Interviewer: The target is beta-2-microglobulin from Ictalurus punctatus: KESPPKIQVYSRNPGEFGKENTLICHVSDFHPPDITIDLLKNGEVIPNAEQTDLAFEKGWKFHLTKSVSFTPTSNDKFTCRVRHLKETKNISWEPDM

The starting antibody Fv, numbered sequentially along each chain, is: VH: QVQLVQSGAEVKKPGSSVKVSCKASGYTSSVGLMSWVRQAPGQGLEYLGIILPNTGVANYNEKFKGRVTITADKSTSTAYMELSSLRSEDTAVYYCARAEFDEEDPLLLFDVWGQGTMVTVSS VL: DVVMTQSPLSLPVTLGQPASISCRSSQSLLDDDGDNYFYWFQQRPGQSPRRLIYKASNRASGVPDRFSGSGSGTDFTLKISRVEAEDVGVYYCMQDFYIPPTFGQGTKLEIK

Predicted complex (target, then binder):
């Protein structure tokens, strides 16, 4: 039973510019489990991101979290790009959310 | 048609490690999962863990977490299961089994099995 | 972990006669869409397990129609309408609704 991912992009701490923080992309409720998550700064993959082990709940609903250290500025756009099946979704980080 | 071919039987001493390979052949185009199950002599089947070969992301049965490592080499279509700190109770046949996604049936665990690899742990 | 309990554990059967194996899970395997995350596997002597039934009642490809599965929720049954010599082996039920997937202890089918 196919289920598209739900995607949440947020930071560990309030999104103050110039302060070191952690960019987090949490991807949940997807099936099948084959998925690619990239954290992007201005369209380019941020290196050294960490990803949790593949986790799932009853009924094979999968979830993964990818995170990376970053220092946001007002000039930079941060995005989580998720590829699942044949679809690609891009969700931008909103610092005041 | 898919075939899963595993590495040969192993005899190991307690405290050592074993690494069993599982190579998929005859089938390459679908996204799938590779899982590992074991069967002690005269006993039933026990799940060890699962891996997504395309990403290398794995999940482990909590009973074995810390001792089992499952990896995959996408370029050779081969998955590996390594069990460390071996004990005599780890004596078992170790199976790899594939689940895959297709248009007709969603992901179904354990649809194709390897031939099994006997691992004997003895002093 | 979900406990899968099979009955009987040993099943001697005369060739050509029917056979029935039961499996009970400690928790319901039925999802909100009406699917049961329940399977039957067959392991012939000296061979790897083979999937017979998925989603409680669907035969896997290549499985003879003398095998049928039924049941829902916590109680499931595998039936063989007429046992043949090639059916000798151990049959396992399995669930994958809850993590980790768990198997029943097996039912050994023998020709008497």
């Amino acid at each position: 039973k196919e289920s598209p991912p739900k995607i949440q992009v947020y930071s560990r701490n309030p999104g103050e510019f110039g302060k070191e923080n952690t960019l987090i992309c949490h991807v949940s409720d997807f099936h099948p489990p084959d998925i690619t998550i990239d954290l992007l700064k201005n369209g380019e993959v941020i290196p050294n991101a960490e990803q949790t082990d593949l986790a799932f709940e009853k009924g094979w609903k999968f979830h993964l979290t990818k995170s990376v250290s970053f220092t946001p500025t007002s000039n930079d756009k941060f995005t989580c790009r998720v590829r699942h099946l044949k679809e690609t979704k891009n969700i931008s980080w909103e610092p005041d959310m | 048609q898919v075939q899963l071919v595993q590495s040969g039987a192993e005899v190991k001493k307690p405290g050592s490690s074993v690494k069993v390979s599982c190579k998929a052949s005859g089938y390459t185009s679908s996204v799938g999962l590779m899982s590992w199950v074991r069967q002690a002599p005269g006993q039933g089947l026990e799940y060890l863990g699962i891996i997504l070969p395309n990403t290398g992301v794995a999940n482990y049965n909590e009973k074995f977490k810390g001792r089992v490592t499952i990896t995959a080499d996408k370029s050779t279509s081969t998955a590996y299961m390594e069990l460390s700190s071996l004990r005599s109770e780890d004596t078992a046949v170790y199976y790899c089994a594939r689940a895959e996604f297709d248009e007709e049936d969603p992901l179904l665990l354990f649809d194709v099995w390897g031939q099994g690899t006997m691992v004997t742990v003895s002093s | 972990d979900v406990v899968m309990t099979q009955s009987p554990l040993s099943l001697p059967v005369t060739l050509g006669q029917p056979a029935s194996i039961s499996c009970r899970s400690s928790q319901s395997l039925l999802d909100d869409d009406g699917d049961n995350y329940f399977y039957w596997f067959q392991q012939r002597p000296g061979q790897s397990p083979r999937r017979l039934i998925y989603k409680a009642s669907n035969r896997a490809s290549g499985v003879p129609d003398r095998f049928s599965g039924s049941g829902s929720g916590t109680d499931f049954t595998l039936k063989i309408s007429r046992v043949e010599a090639e059916d000798v082996g151990v049959y396992y039920c399995m669930q994958d609704f809850y993590i980790p997937p768990t198997f029943g202890q097996g039912t050994k089918l023998e020709i008497k």

Designer: Every structure and every effect on binding discussed here is predicted by computation, not measured.

Interviewer: What happens with VH N59R, in CDR-H2?

Designer: Computed binding is about level, so the starting design remains the reference. The asparagine rests against target F56. The longer arginine keeps that contact and reaches target D53 and L54, hydrogen bonding to their backbone. Elsewhere, VL D33 loses its salt bridge to target K1, and VL K55 comes near that same positive residue, which may cancel the gain.

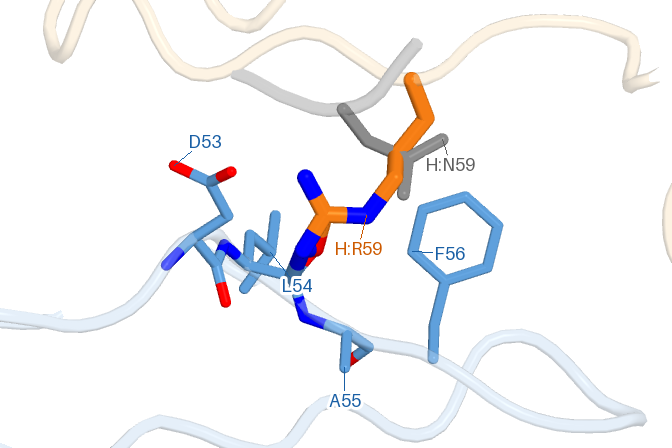
VH N59R beside target D53, L54 and F56, with the old side chain in gray, the new one in orange and target residues in blue. The close-ups each come from a single predicted structure, whose polar contacts are dashed; the discussion ignores those that don't recur across predictions.

Interviewer: How does VL F97T+I99Y, in CDR-L3, compare?

Designer: It is a poorer predicted binder. In the reference, VL F97 lies against target K58 and G59, with a backbone hydrogen bond to G59, while VL I99 meets target F56. The variant cannot be placed reliably, so its contacts are unknown. Losing one ring or crowding in another could be responsible.

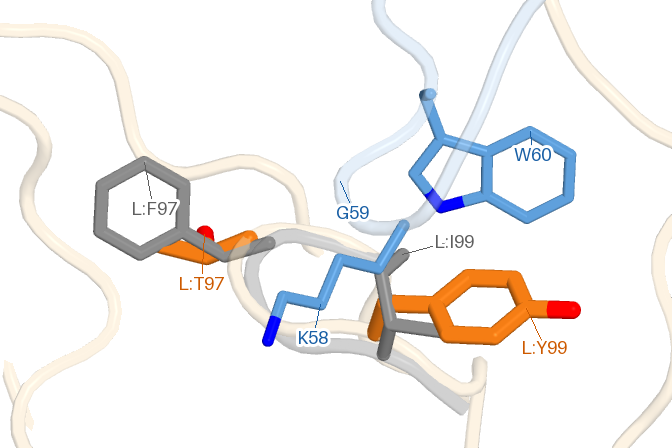
VL F97T+I99Y near target K58, G59 and W60, with the old binder overlaid on the new pose.

Interviewer: And VH A58Y, back in CDR-H2?

Designer: Computed binding hardly moves, and the mutation is not kept. The alanine only grazes target D53 and L54. The pose with tyrosine is too uncertain to show whether the ring finds a partner.

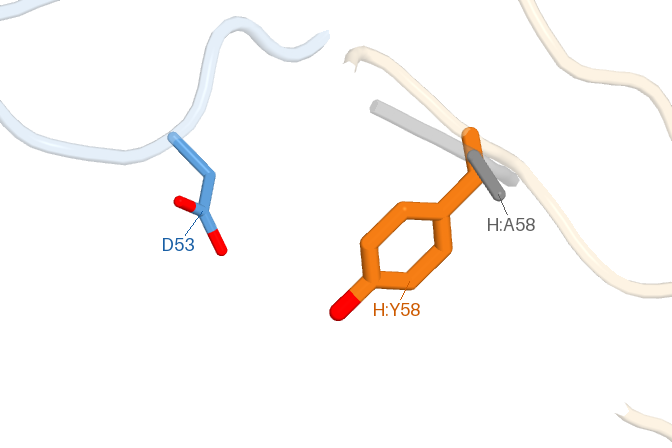
VH A58Y near target D53, with the old binder overlaid on the new pose.

Interviewer: What does VL P101F do in CDR-L3?

Designer: Computed binding goes up, and this variant becomes the reference. Proline scarcely reaches target W60, whereas phenylalanine sits against both W60 and F56. As the only mutation, it earns the credit. Its ring probably fills space beside these two aromatic loop residues and buries more nonpolar surface.

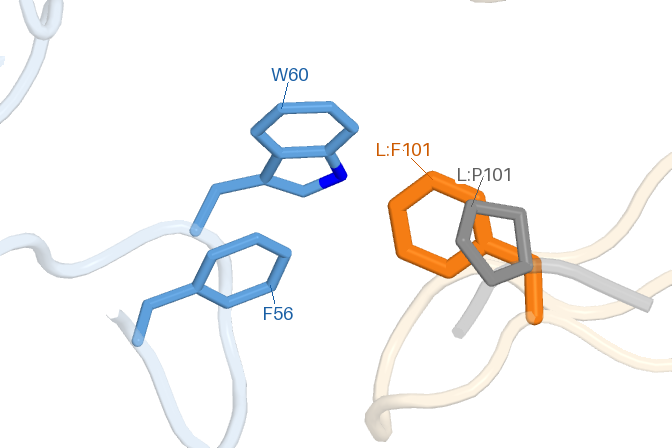
VL P101F with target F56 and W60.

Interviewer: From there, what about VH N54K + VL L30V, in CDR-H2 and CDR-L1?

Designer: It is neither a better nor a poorer predicted binder, so the reference stands. VH N54 has no stable partner in the reference, and lysine forms a salt bridge with target D34. VL position 30 makes no lasting contact either way. VH E103 also gains a salt bridge, to target K86, but some VH packing on target D53, L54 and W60 disappears. The new charge pairs may only make up for that loss.

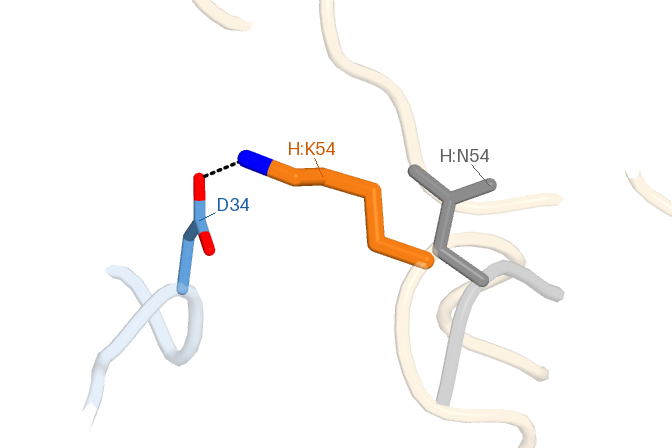
VH N54K with target D34.

Interviewer: Suppose those two loops carry VH A58H + VL D33W instead.

Designer: Computed binding stays much the same, and neither mutation goes forward. Histidine gives up the alanine's faint touch on target L54. Tryptophan trades the aspartate's salt bridge to target K1 for packing alone, against K1 and K61. The broader surface may offset the lost charge pair, though CDR-H2 contacts also rearrange.

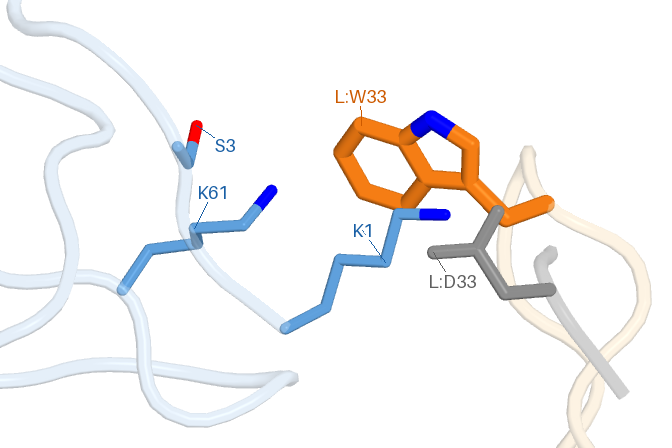
VL D33W with target K1, S3 and K61.

Interviewer: How does VL D96N+I99V fare in CDR-L3?

Designer: It is a far better predicted binder and takes over as the reference. Valine preserves the isoleucine's contact with target F56 and adds target E57, including a hydrogen bond between the two backbones. Asparagine retains a backbone hydrogen bond with target W60, but drops the aspartate's other hydrogen bond and its packing there. Target W60 also gains VH P106 as a neighbor while losing VH I50 and L107.

The smaller valine may let the backbones approach, and removing a charge beside a largely nonpolar ring may make burial less costly. The mutations arrive together, so their shares are unknown.

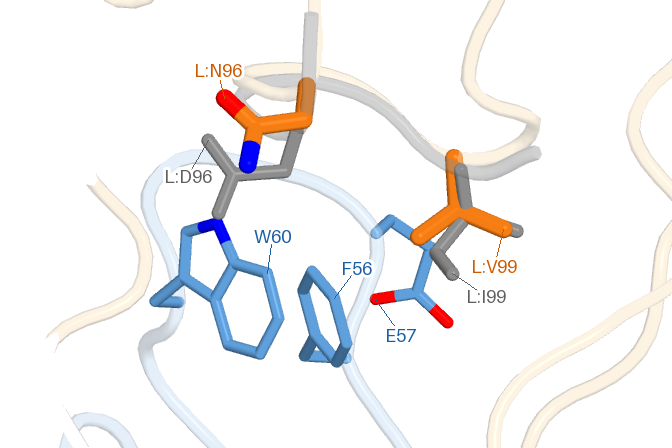
VL D96N+I99V with target F56, E57 and W60.

Interviewer: What follows from VL D32E+Y98Q, in CDR-L1 and CDR-L3?

Designer: Computed binding goes down, so the pair is dropped. Glutamate makes a salt bridge with target K61, which the shorter aspartate only brushes, and glutamine touches target K58 as the tyrosine does. However, VL V99 loses its backbone bond to target E57, and VL F101 parts from target F56. Those contacts seem to be worth more than the added salt bridge.

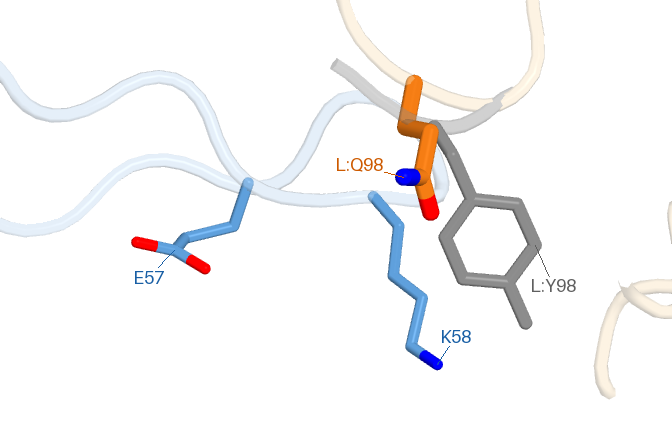
VL Y98Q with target E57 and K58.

Interviewer: Take VH N59W + VL F101Y, in CDR-H2 and CDR-L3.

Designer: That is a much poorer predicted binder. In the reference, both positions touch target F56, and VL F101 also meets target W60. No dependable pose emerges for the variant. A bulky tryptophan might crowd the site, or the tyrosine hydroxyl might be buried without a partner, but neither idea can be checked against contacts.

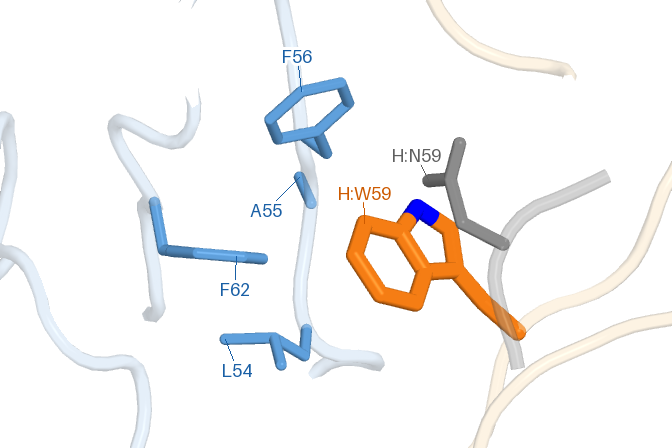
VH N59W with target L54, A55, F56 and F62.

Interviewer: And VL D35T+Y37W, both in CDR-L1?

Designer: Computed binding goes down sharply. Threonine loses the aspartate's salt bridge to target K1 and finds no steady replacement. Tryptophan contacts target W60, as the tyrosine does, but the pose shifts and VH P106 and L109 come away from W60. The lost charge, the larger ring or both could be the cause.

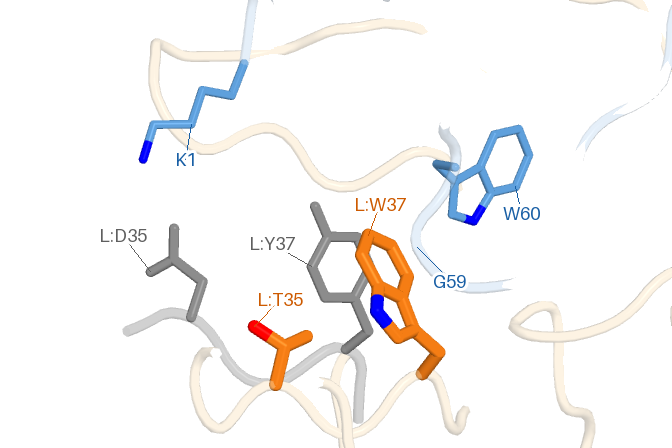
VL D35T+Y37W with target K1, G59 and W60.

Interviewer: What is the result for VH E104D + VL F101I, in CDR-H3 and CDR-L3?

Designer: The variant is a far poorer predicted binder. Neither acid at VH position 104 holds a target contact. Isoleucine keeps the phenylalanine's contact with target W60 but misses F56. The binder also shifts, separating VH L52 from target F62 and breaking the salt bridge between VL D33 and target K1. The missing ring is the likelier cause, though it is not isolated here.

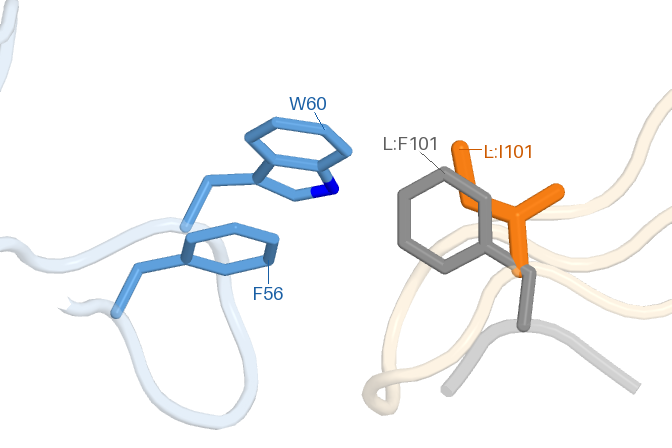
VL F101I with target F56 and W60.

Interviewer: How about VL F97Y+F101I, within CDR-L3?

Designer: Again computed binding goes down a long way. Tyrosine reproduces the contacts of VL F97 with target K58 and G59, backbone bond included. Isoleucine once more touches target W60 without F56, and in the altered pose VH P106 and L109 lose W60. That adds to the suspicion about VL position 101.

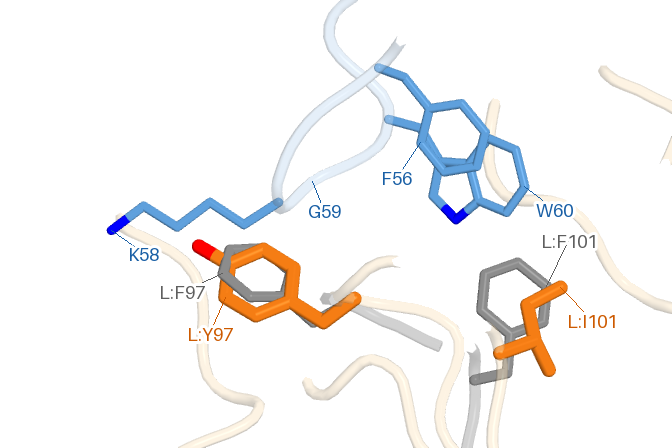
VL F97Y+F101I with target F56, K58, G59 and W60.

Interviewer: And VH T55V + VL F101I, which brings in CDR-H2?

Designer: This too is a much poorer predicted binder. Threonine sits against target P33 and L54, while valine only skims P33, D34 and a few nearby residues. Isoleucine again lacks the target F56 contact, and the pose moves. The variants sharing VL F101I all suffer similarly, which suggests a common cause.

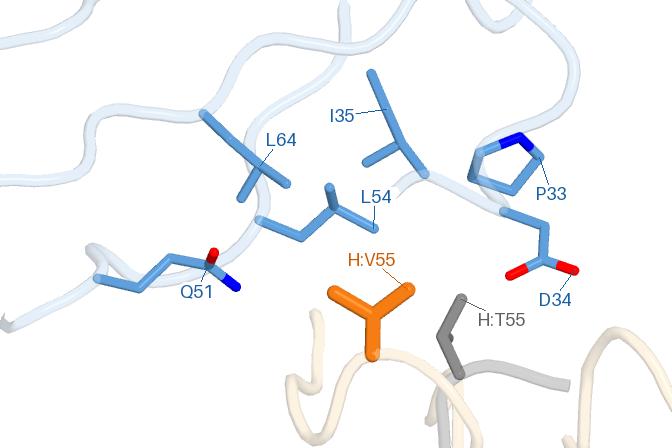
VH T55V with target P33, D34, I35, Q51, L54 and L64.

Interviewer: What does VL F101T do alone?

Designer: Computed binding goes down steeply, and the reference keeps its phenylalanine. The new pose is unreliable, but this time the loss belongs to a single position. A small, polar threonine probably cannot replace a ring that spans target F56 and W60.

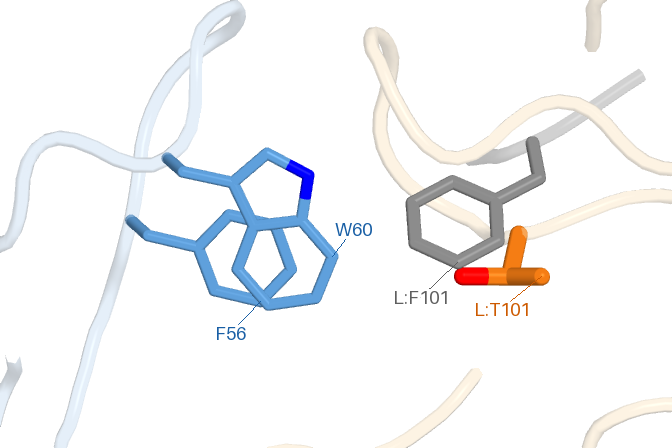
VL F101T with target F56 and W60.

Interviewer: What happens with VH V57M+N59V, in CDR-H2?

Designer: Computed binding goes up, making this the reference. At VH position 57, valine touches target L54, and the longer, flexible methionine reaches target D53 as well. At VH position 59, valine keeps the asparagine's contact with target F56 while offering the ring a nonpolar surface. Either mutation could be the source of the gain.

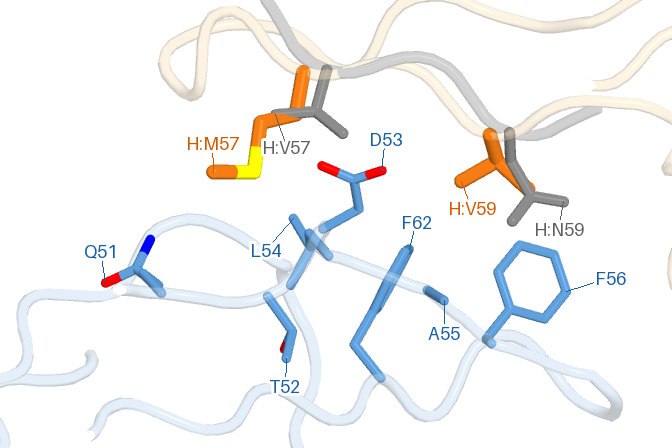
VH V57M+N59V with target D53, L54, F56 and their neighbors.

Interviewer: Which design is best overall?

Designer: The one carrying VH V57M+N59V and VL D96N+I99V+P101F. It is a far better predicted binder than the start, and its interface is modelled with confidence.

Its sequence is: VH: QVQLVQSGAEVKKPGSSVKVSCKASGYTSSVGLMSWVRQAPGQGLEYLGIILPNTGMAVYNEKFKGRVTITADKSTSTAYMELSSLRSEDTAVYYCARAEFDEEDPLLLFDVWGQGTMVTVSS VL: DVVMTQSPLSLPVTLGQPASISCRSSQSLLDDDGDNYFYWFQQRPGQSPRRLIYKASNRASGVPDRFSGSGSGTDFTLKISRVEAEDVGVYYCMQNFYVPFTFGQGTKLEIK

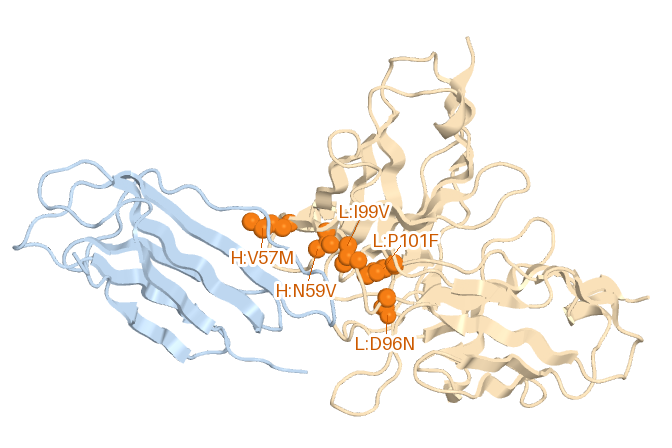
The whole final complex, with the target in pale blue, the binder in pale orange and side chains that differ from the start as orange spheres.

Interviewer: So what does this target want from a binder?

Designer: The predictions favor a close, mostly nonpolar fit around the target loop from F56 to W60. The clearest preference is phenylalanine at VL 101, touching both aromatic rings. VL Y37, VH P106 and VH L109 help enclose target W60. Neutral VL N96 and compact VL V99 are favored as a pair, and the backbones of VL V99 and F97 bond to target E57 and G59 respectively.

On the VH side, L52 and T55 cover target P33 and L54, and the nonpolar pair M57 and V59 is favored along target D53, L54 and F56. The acidic VL D31, D33 and D35 pair with target K1, although VL D33 appears replaceable.

The predictions argue against smaller side chains at VL 101, and against combinations that loosen the hold on target F56, E57 or W60. Variants with new or larger aromatics at VH 59, VL 37 or VL 99 also do worse, though each carries a second mutation. Extra salt bridges bring no predicted gain in the variants where they come with lost packing.